# Substitutions in an antibody Fv directed at a bacterial carrier domain-containing protein

The target is a bacterial carrier domain-containing protein: MSENTYQPAILAFLREQFPDAVDDGPITETTPLMTSGVLDSLRIAVLMTFIRDRLGLLVPLEKIDAENFADVRSIAALLDEADPVPAATGGRR

The starting Fv, numbered sequentially along each chain, is: VH: QVQLVQSGAEVKKPGASVKVSCKAFGYTFTDHWMHWVRQAPGQGLEWVGWIDPDDGETRYAQKFQGRVTMTRDTSISTAYMELSRLRSDDTAVYYCARFSFNVFGRFKAYWGQGTMVTVSS VL: DIQMTQSPSSVSASVGDRVTIACQASQSVSKHLNWYQQRPGKAPQLLIYKASSLESGVPSRFSGSGSGTDFTLTINSLQPEDFATYYCQQNADVPVTFGGGTKLEIK

Structure prediction before any mutation:
Amino acid sequence: MSENTYQPAILAFLREQFPDAVDDGPITETTPLMTSGVLDSLRIAVLMTFIRDRLGLLVPLEKIDAENFADVRSIAALLDEADPVPAATGGRR
Amino acid sequence: QVQLVQSGAEVKKPGASVKVSCKAFGYTFTDHWMHWVRQAPGQGLEWVGWIDPDDGETRYAQKFQGRVTMTRDTSISTAYMELSRLRSDDTAVYYCARFSFNVFGRFKAYWGQGTMVTVSS
Amino acid sequence: DIQMTQSPSSVSASVGDRVTIACQASQSVSKHLNWYQQRPGKAPQLLIYKASSLESGVPSRFSGSGSGTDFTLTINSLQPEDFATYYCQQNADVPVTFGGGTKLEIK
Repeated sequence: MSENTYQPAILAFLREQFPDAVDDGPITETTPLMTSGVLDSLRIAVLMTFIRDRLGLLVPLEKIDAENFADVRSIAALLDEADPVPAATGGRR
Repeated sequence: QVQLVQSGAEVKKPGASVKVSCKAFGYTFTDHWMHWVRQAPGQGLEWVGWIDPDDGETRYAQKFQGRVTMTRDTSISTAYMELSRLRSDDTAVYYCARFSFNVFGRFKAYWGQGTMVTVSS
Repeated sequence: DIQMTQSPSSVSASVGDRVTIACQASQSVSKHLNWYQQRPGKAPQLLIYKASSLESGVPSRFSGSGSGTDFTLTINSLQPEDFATYYCQQNADVPVTFGGGTKLEIK
């Protein structure tokens, strides 16, 4: 699999859901998300729903921190190690 | 507070059908699969199947294929399980259950109170 | 289908005892193994999910371990309220399957 399996999906999602989050251009894989205010508690919850329902991955609450969610690259690295939603409890989205 | 409330006990004769309902409270009904699990008296738990309330897709355990139908009514947040051609060994408590992960990756299991279905001649 | 084998089928123990219950899967379920407690006439209640994670409100005397095919529920220092039937459940694959249960009885 490519080294950045989840980056394109996360970028597309953030650009679609939060199109005006950054004044100086579209969100990139290195755009600061936490320190810039692109991600707040509500937006993190929206992103976590996307990760579970569309990407089929589980990210535990203790992994939600400023380092792991610093930018899209960091989130994608976190997701490369995340557990999949088990088939017996998953749904289609 | 998630709660699943099931219909009352049923007594049926062999060959009949039974339809058990399960009304969901405290969450968005269409966001989570609904499972059905049964338990014969003094016996263990046996999975019957699931329904996705969003689109009505179902999957049944092979043993019940052709005799079970799971449906839902999203307007009243209610799932249904119908079992046909009943036999005495279908006597059991039938549970609806939600087995799902929240967005923070914690597993949650919610069970209805159970519906006793007795099949006797 | 993934077969779940649970042992023993019953155990007699006293308050204060330590009890272990085993659950074996016919193929790997990774960490997707849950434990339930069931009192007579009641629905099962979740104790442990993902092999070793305690559900909210579950006393710390309950613990779970294992991965793959072999799993254990341990109850340290049994209390009167712990006398019940215990089930393991795999939720790695469909169909969801359960162990046969372990009835824990007071000696």

All structures and effects on binding described here are computed, not measured, and each outcome reflects how a predicted interface is judged.

## 1. Light chain, N to I at position 91

Where N to I is made at light position 91, the binder's predicted affinity climbs. Light N91, in CDR-L3, rests against target T89. Isoleucine keeps that contact, reaches target P86 and forms a main-chain hydrogen bond with the backbone of target A88. A branched nonpolar side chain probably suits the proline ring and threonine methyl group better than an amide does. This design becomes the reference, on which further substitutions are made.

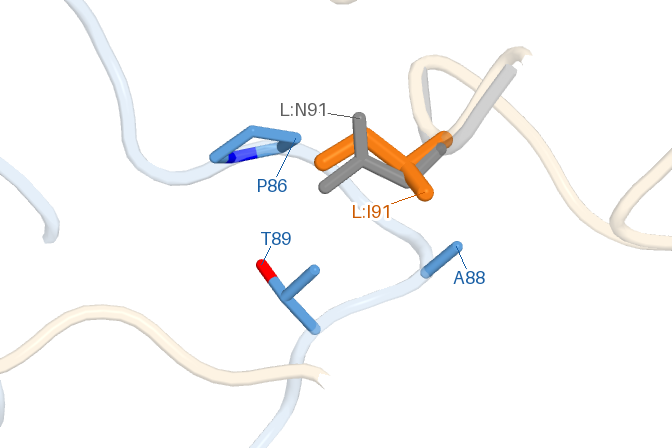
Light N to I at position 91, with the old side chain gray, the new one orange, and target P86, A88 and T89 blue. Throughout, dashed lines are the polar contacts of just the one model drawn; the text counts only contacts that most of the models share.

## 2. Light chain, V to I at position 94

The variant with V to I at light position 94 looks, in prediction, like neither a better nor a worse binder than the reference. In CDR-L3, valine contacts target A88, while the longer isoleucine also meets target A87, and light I91 now leans on target A88. The added contact with these small alanines apparently counts for little, and light V94 stays.

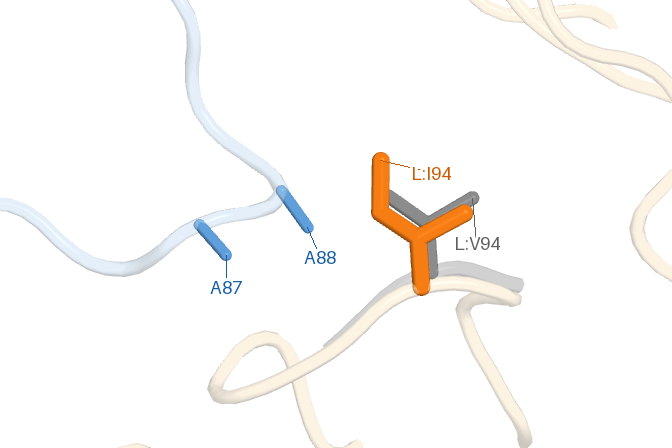
Light V to I at position 94, beside target A87 and A88.

## 3. Heavy chain, F to M at position 104

With F to M at heavy position 104, the modelled interaction with the target is weakened. Heavy F104, in CDR-H3, lies against target L61 and I64, and its backbone hydrogen bonds to that of L61. Methionine cannot be placed reliably, so its contacts are unknown. A flexible chain may be a poor replacement for a rigid ring on this hydrophobic patch. Phenylalanine is retained.

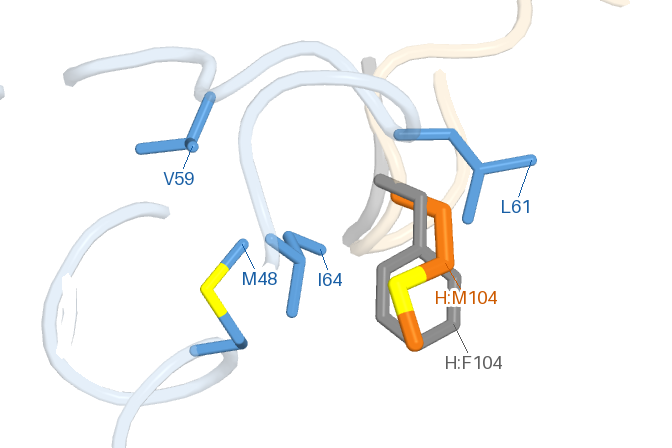
Heavy F to M at position 104, with target M48, V59, L61 and I64.

## 4. Light chain, H to V at position 32

For H to V at light position 32, computed binding is weaker than that of the reference. Either residue at this CDR-L1 site contacts target P86, but with valine present, light I91 loses its own contact with that proline. A flat ring may seat the proline between the light-chain loops better than a short branched group. The substitution is dropped.

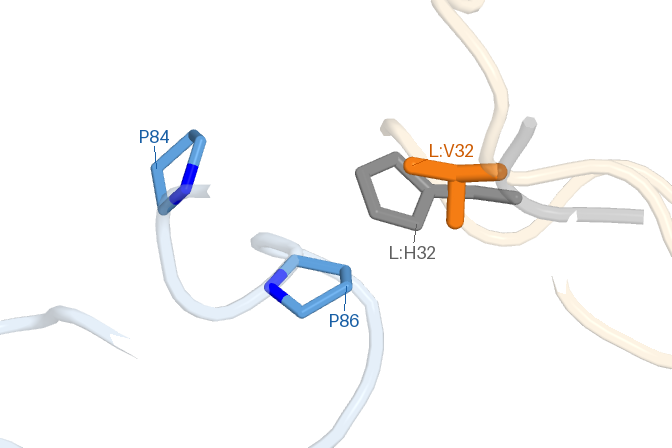
Light H to V at position 32, near target P84 and P86.

## 5. Heavy chain, F to V at position 104

Where F to V is made at heavy position 104, predicted affinity slips. Valine preserves the backbone hydrogen bond and the packing with target L61, but no longer reaches target I64. Hydrophobic character alone seems insufficient when the side chain cannot span the patch. The reference is unchanged.

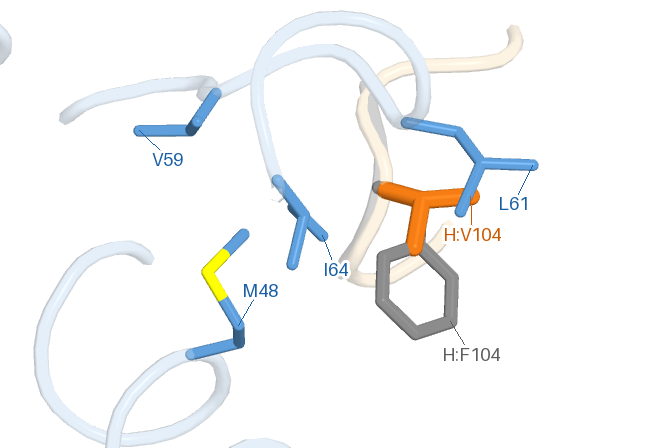
Heavy F to V at position 104, with target M48, V59, L61 and I64.

## 6. Heavy chain, D to S at position 55

The variant with D to S at heavy position 55 is predicted to bind about as well as the reference. Heavy D55, in CDR-H2, forms a salt bridge with target R93, whereas serine makes no lasting contact. An ion pair with the last residue of the target sequence, which is probably mobile and well solvated, may be worth little. Aspartate stays.

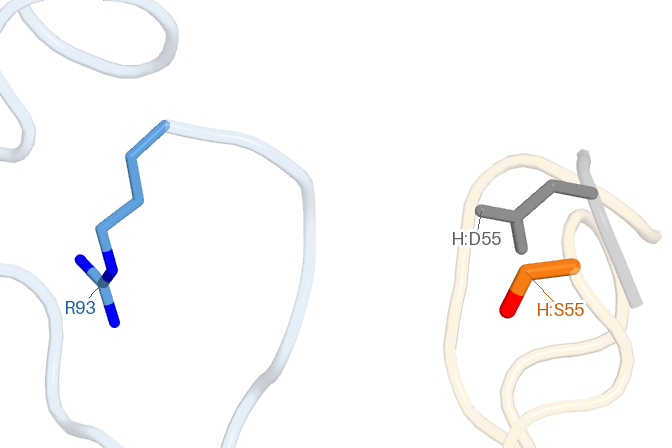
Heavy D to S at position 55, with target R93.

## 7. Heavy chain, F to Y at position 101

With F to Y at heavy position 101, the modelled interaction is preserved. Both CDR-H3 residues sit against target L58, P86 and T89 and make a backbone hydrogen bond to target R52. Light I91 also gains packing against target A88. The shared ring appears to do the work, since the hydroxyl finds no evident partner, and heavy F101 is kept.

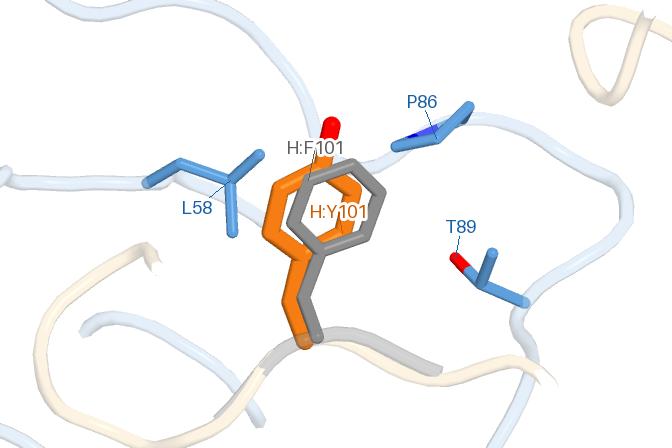
Heavy F to Y at position 101, among target L58, P86 and T89.

## 8. Heavy chain, W to Y at position 33

For W to Y at heavy position 33, computed binding is on par with the reference. Heavy W33, in CDR-H1, covers target A88, T89 and G90, while tyrosine covers only T89 and G90. Light I91 loses its backbone hydrogen bond to target A88, and light V94 gains contact with target A87. These shifts may offset one another, and tryptophan remains.

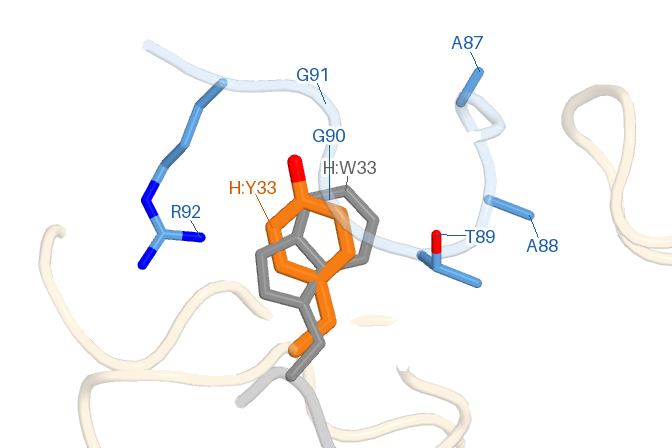
Heavy W to Y at position 33, along target A87 to R92.

## 9. Heavy chain, D to Q at position 31

Where D to Q is made at heavy position 31, predicted affinity holds steady. In the reference, this CDR-H1 aspartate only grazes target G91 and R92, and glutamine grazes R92 alone. Such marginal contact may explain why removing the charge matters little. The substitution is not carried forward.

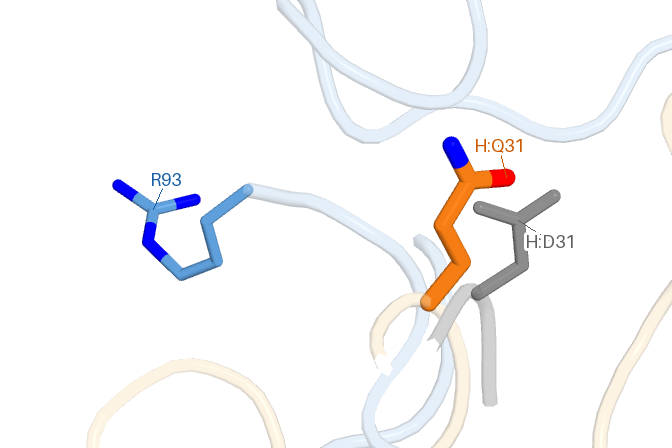
Heavy D to Q at position 31, with target R93.

## 10. Heavy chain, S to N at position 100

The variant with S to N at heavy position 100 is expected to bind no better and no worse than the reference. Both polar residues sit in CDR-H3 at the fringe of target T89, and with asparagine, heavy W33 loses its packing on that threonine. The larger amide seems to find nothing useful to engage, so serine stays.

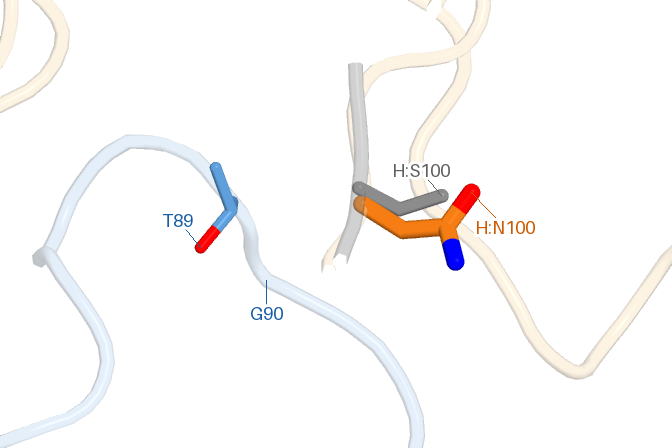
Heavy S to N at position 100, near target T89 and G90.

## 11. Light chain, H to W at position 32

With H to W at light position 32, the modelled interaction is strengthened. Histidine contacts only target P86, whereas tryptophan extends across target L58, D83 and P86. The neighbouring light K31 also gains a salt bridge with target D83. Taken with the weaker valine design, this suggests that the site rewards a broad aromatic face. This design becomes the reference, carrying light I91 and W32.

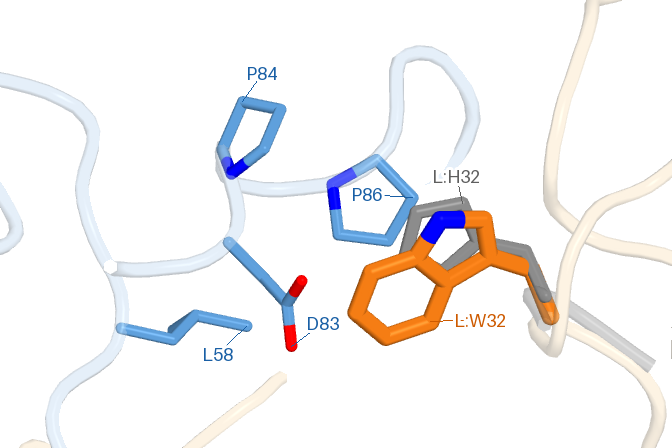
Light H to W at position 32, with target L58, D83, P84 and P86.

## 12. Light chain, D to L at position 93

For D to L at light position 93, computed binding is level with that of the new reference. Either CDR-L3 residue merely brushes target A87 and A88, although with leucine the backbone of light A92 gains a hydrogen bond to that of target A87. The side chain probably lies too far out for its chemistry to matter, and aspartate is retained.

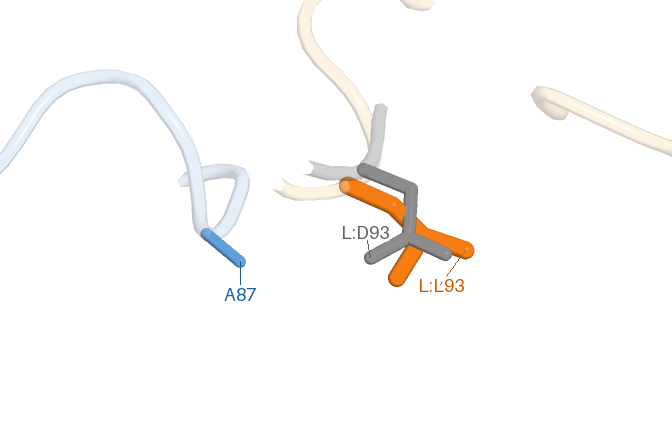
Light D to L at position 93, beside target A87.

## 13. Heavy chain, W to N at position 33

Where W to N is made at heavy position 33, predicted affinity is preserved. In the current reference, tryptophan contacts target A88 and G90, and asparagine keeps only G90. Meanwhile heavy W50 comes to rest on target A88, and heavy F107 on target T89. As with tyrosine, nearby residues appear to compensate for the smaller side chain. The reference stands.

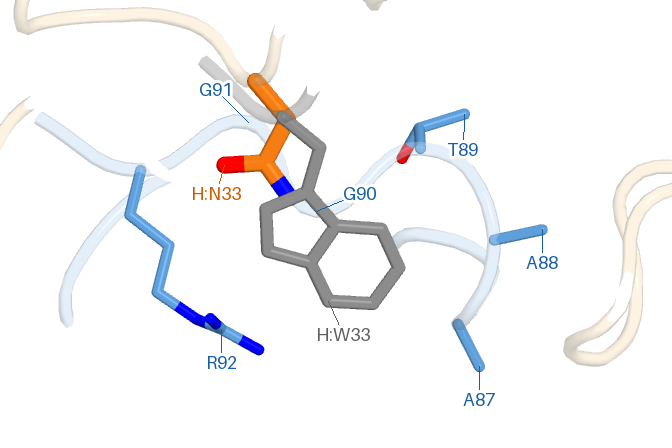
Heavy W to N at position 33, along target A87 to R92.

## 14. Heavy chain, F to A at position 104

The variant with F to A at heavy position 104 is predicted to be a worse binder than the reference. Alanine keeps the backbone hydrogen bond to target L61 but gives up the packing against both L61 and I64. Heavy V103 also loses contact with target T49, while heavy F107 gains contact with target T89. The backbone bond seems unable to make up for the missing ring, and phenylalanine stays.

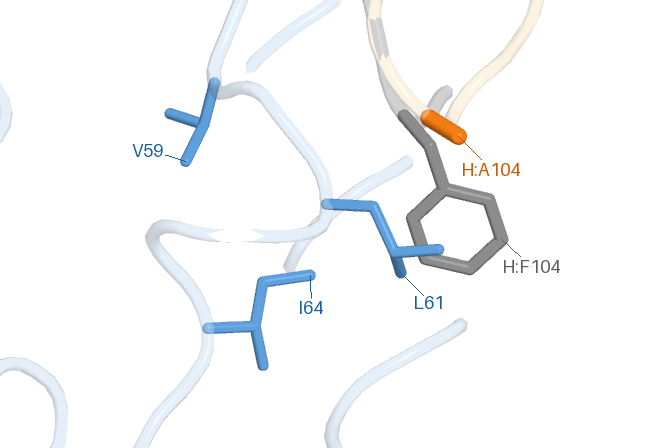
Heavy F to A at position 104, with target V59, L61 and I64.

## 15. Heavy chain, T to I at position 30

With T to I at heavy position 30, the modelled interaction is essentially unchanged. This CDR-H1 threonine has only a glancing contact with target R93, and isoleucine has no consistent partner. The position appears peripheral, and the substitution is set aside.

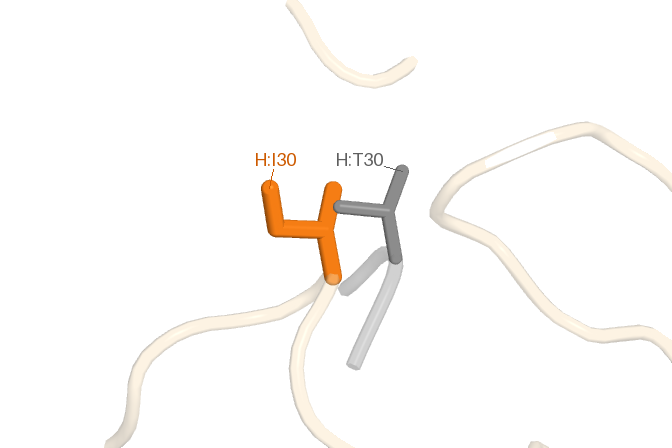
Heavy T to I at position 30, with no target residue close enough to be drawn.

## 16. Heavy chain, N to D at position 102

For N to D at heavy position 102, computed binding is stronger than that of the reference. Both CDR-H3 residues only skim target R52 and L58, so the contacts do not explain the gain. Aspartate adds a negative charge with little change in shape, and longer-range attraction to target R52 is one possible cause. The substitution is kept.

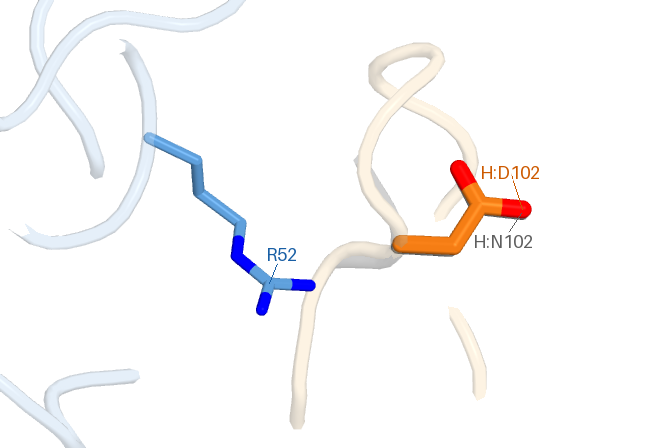
Heavy N to D at position 102, near target R52.

## The best design and what the predictions favour

Design 16 ranks highest, combining light I91, light W32 and heavy D102: VH: QVQLVQSGAEVKKPGASVKVSCKAFGYTFTDHWMHWVRQAPGQGLEWVGWIDPDDGETRYAQKFQGRVTMTRDTSISTAYMELSRLRSDDTAVYYCARFSFDVFGRFKAYWGQGTMVTVSS VL: DIQMTQSPSSVSASVGDRVTIACQASQSVSKWLNWYQQRPGKAPQLLIYKASSLESGVPSRFSGSGSGTDFTLTINSLQPEDFATYYCQQIADVPVTFGGGTKLEIK

It is predicted to bind far better than the starting Fv, although its interface is modelled with only moderate confidence.

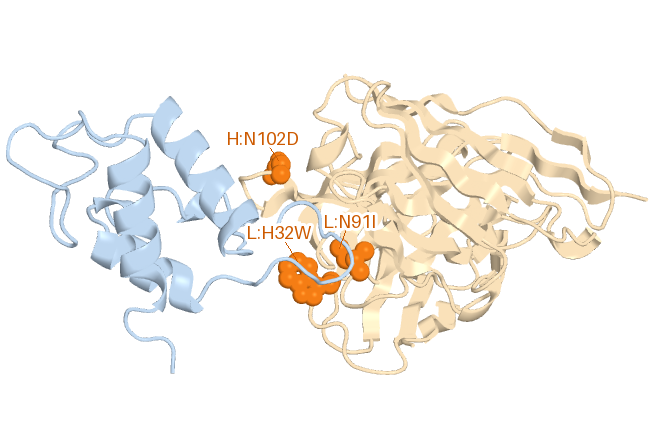
The whole final complex, with the target pale blue, the binder pale orange and the side chains that differ from the start as orange spheres.

The predictions favour a binder that engages both the target's C-terminal loop and the patch around target L61 and I64. On the loop, they prefer a nonpolar isoleucine at light 91, against target P86 and T89, and a large aromatic at light 32, across target L58, D83 and P86, with light K31 pairing with target D83. On the patch, they prefer phenylalanine at heavy 104. Between these regions, heavy 101 accepts either phenylalanine or tyrosine, and heavy 102 does better with an acid than with its amide.

The substitutions to avoid are those that replace the ring at heavy 104 or light 32 with an aliphatic side chain. Those tried at heavy 30, 31, 33, 55 and 100 and at light 93 and 94 make little predicted difference. Heavy D31 does form a salt bridge with target R92 in the final model, however, so its earlier tolerance may not carry over. Overall, the predictions favour broad, well-fitted side chains around target P86, L61 and I64, together with a negative charge near target R52.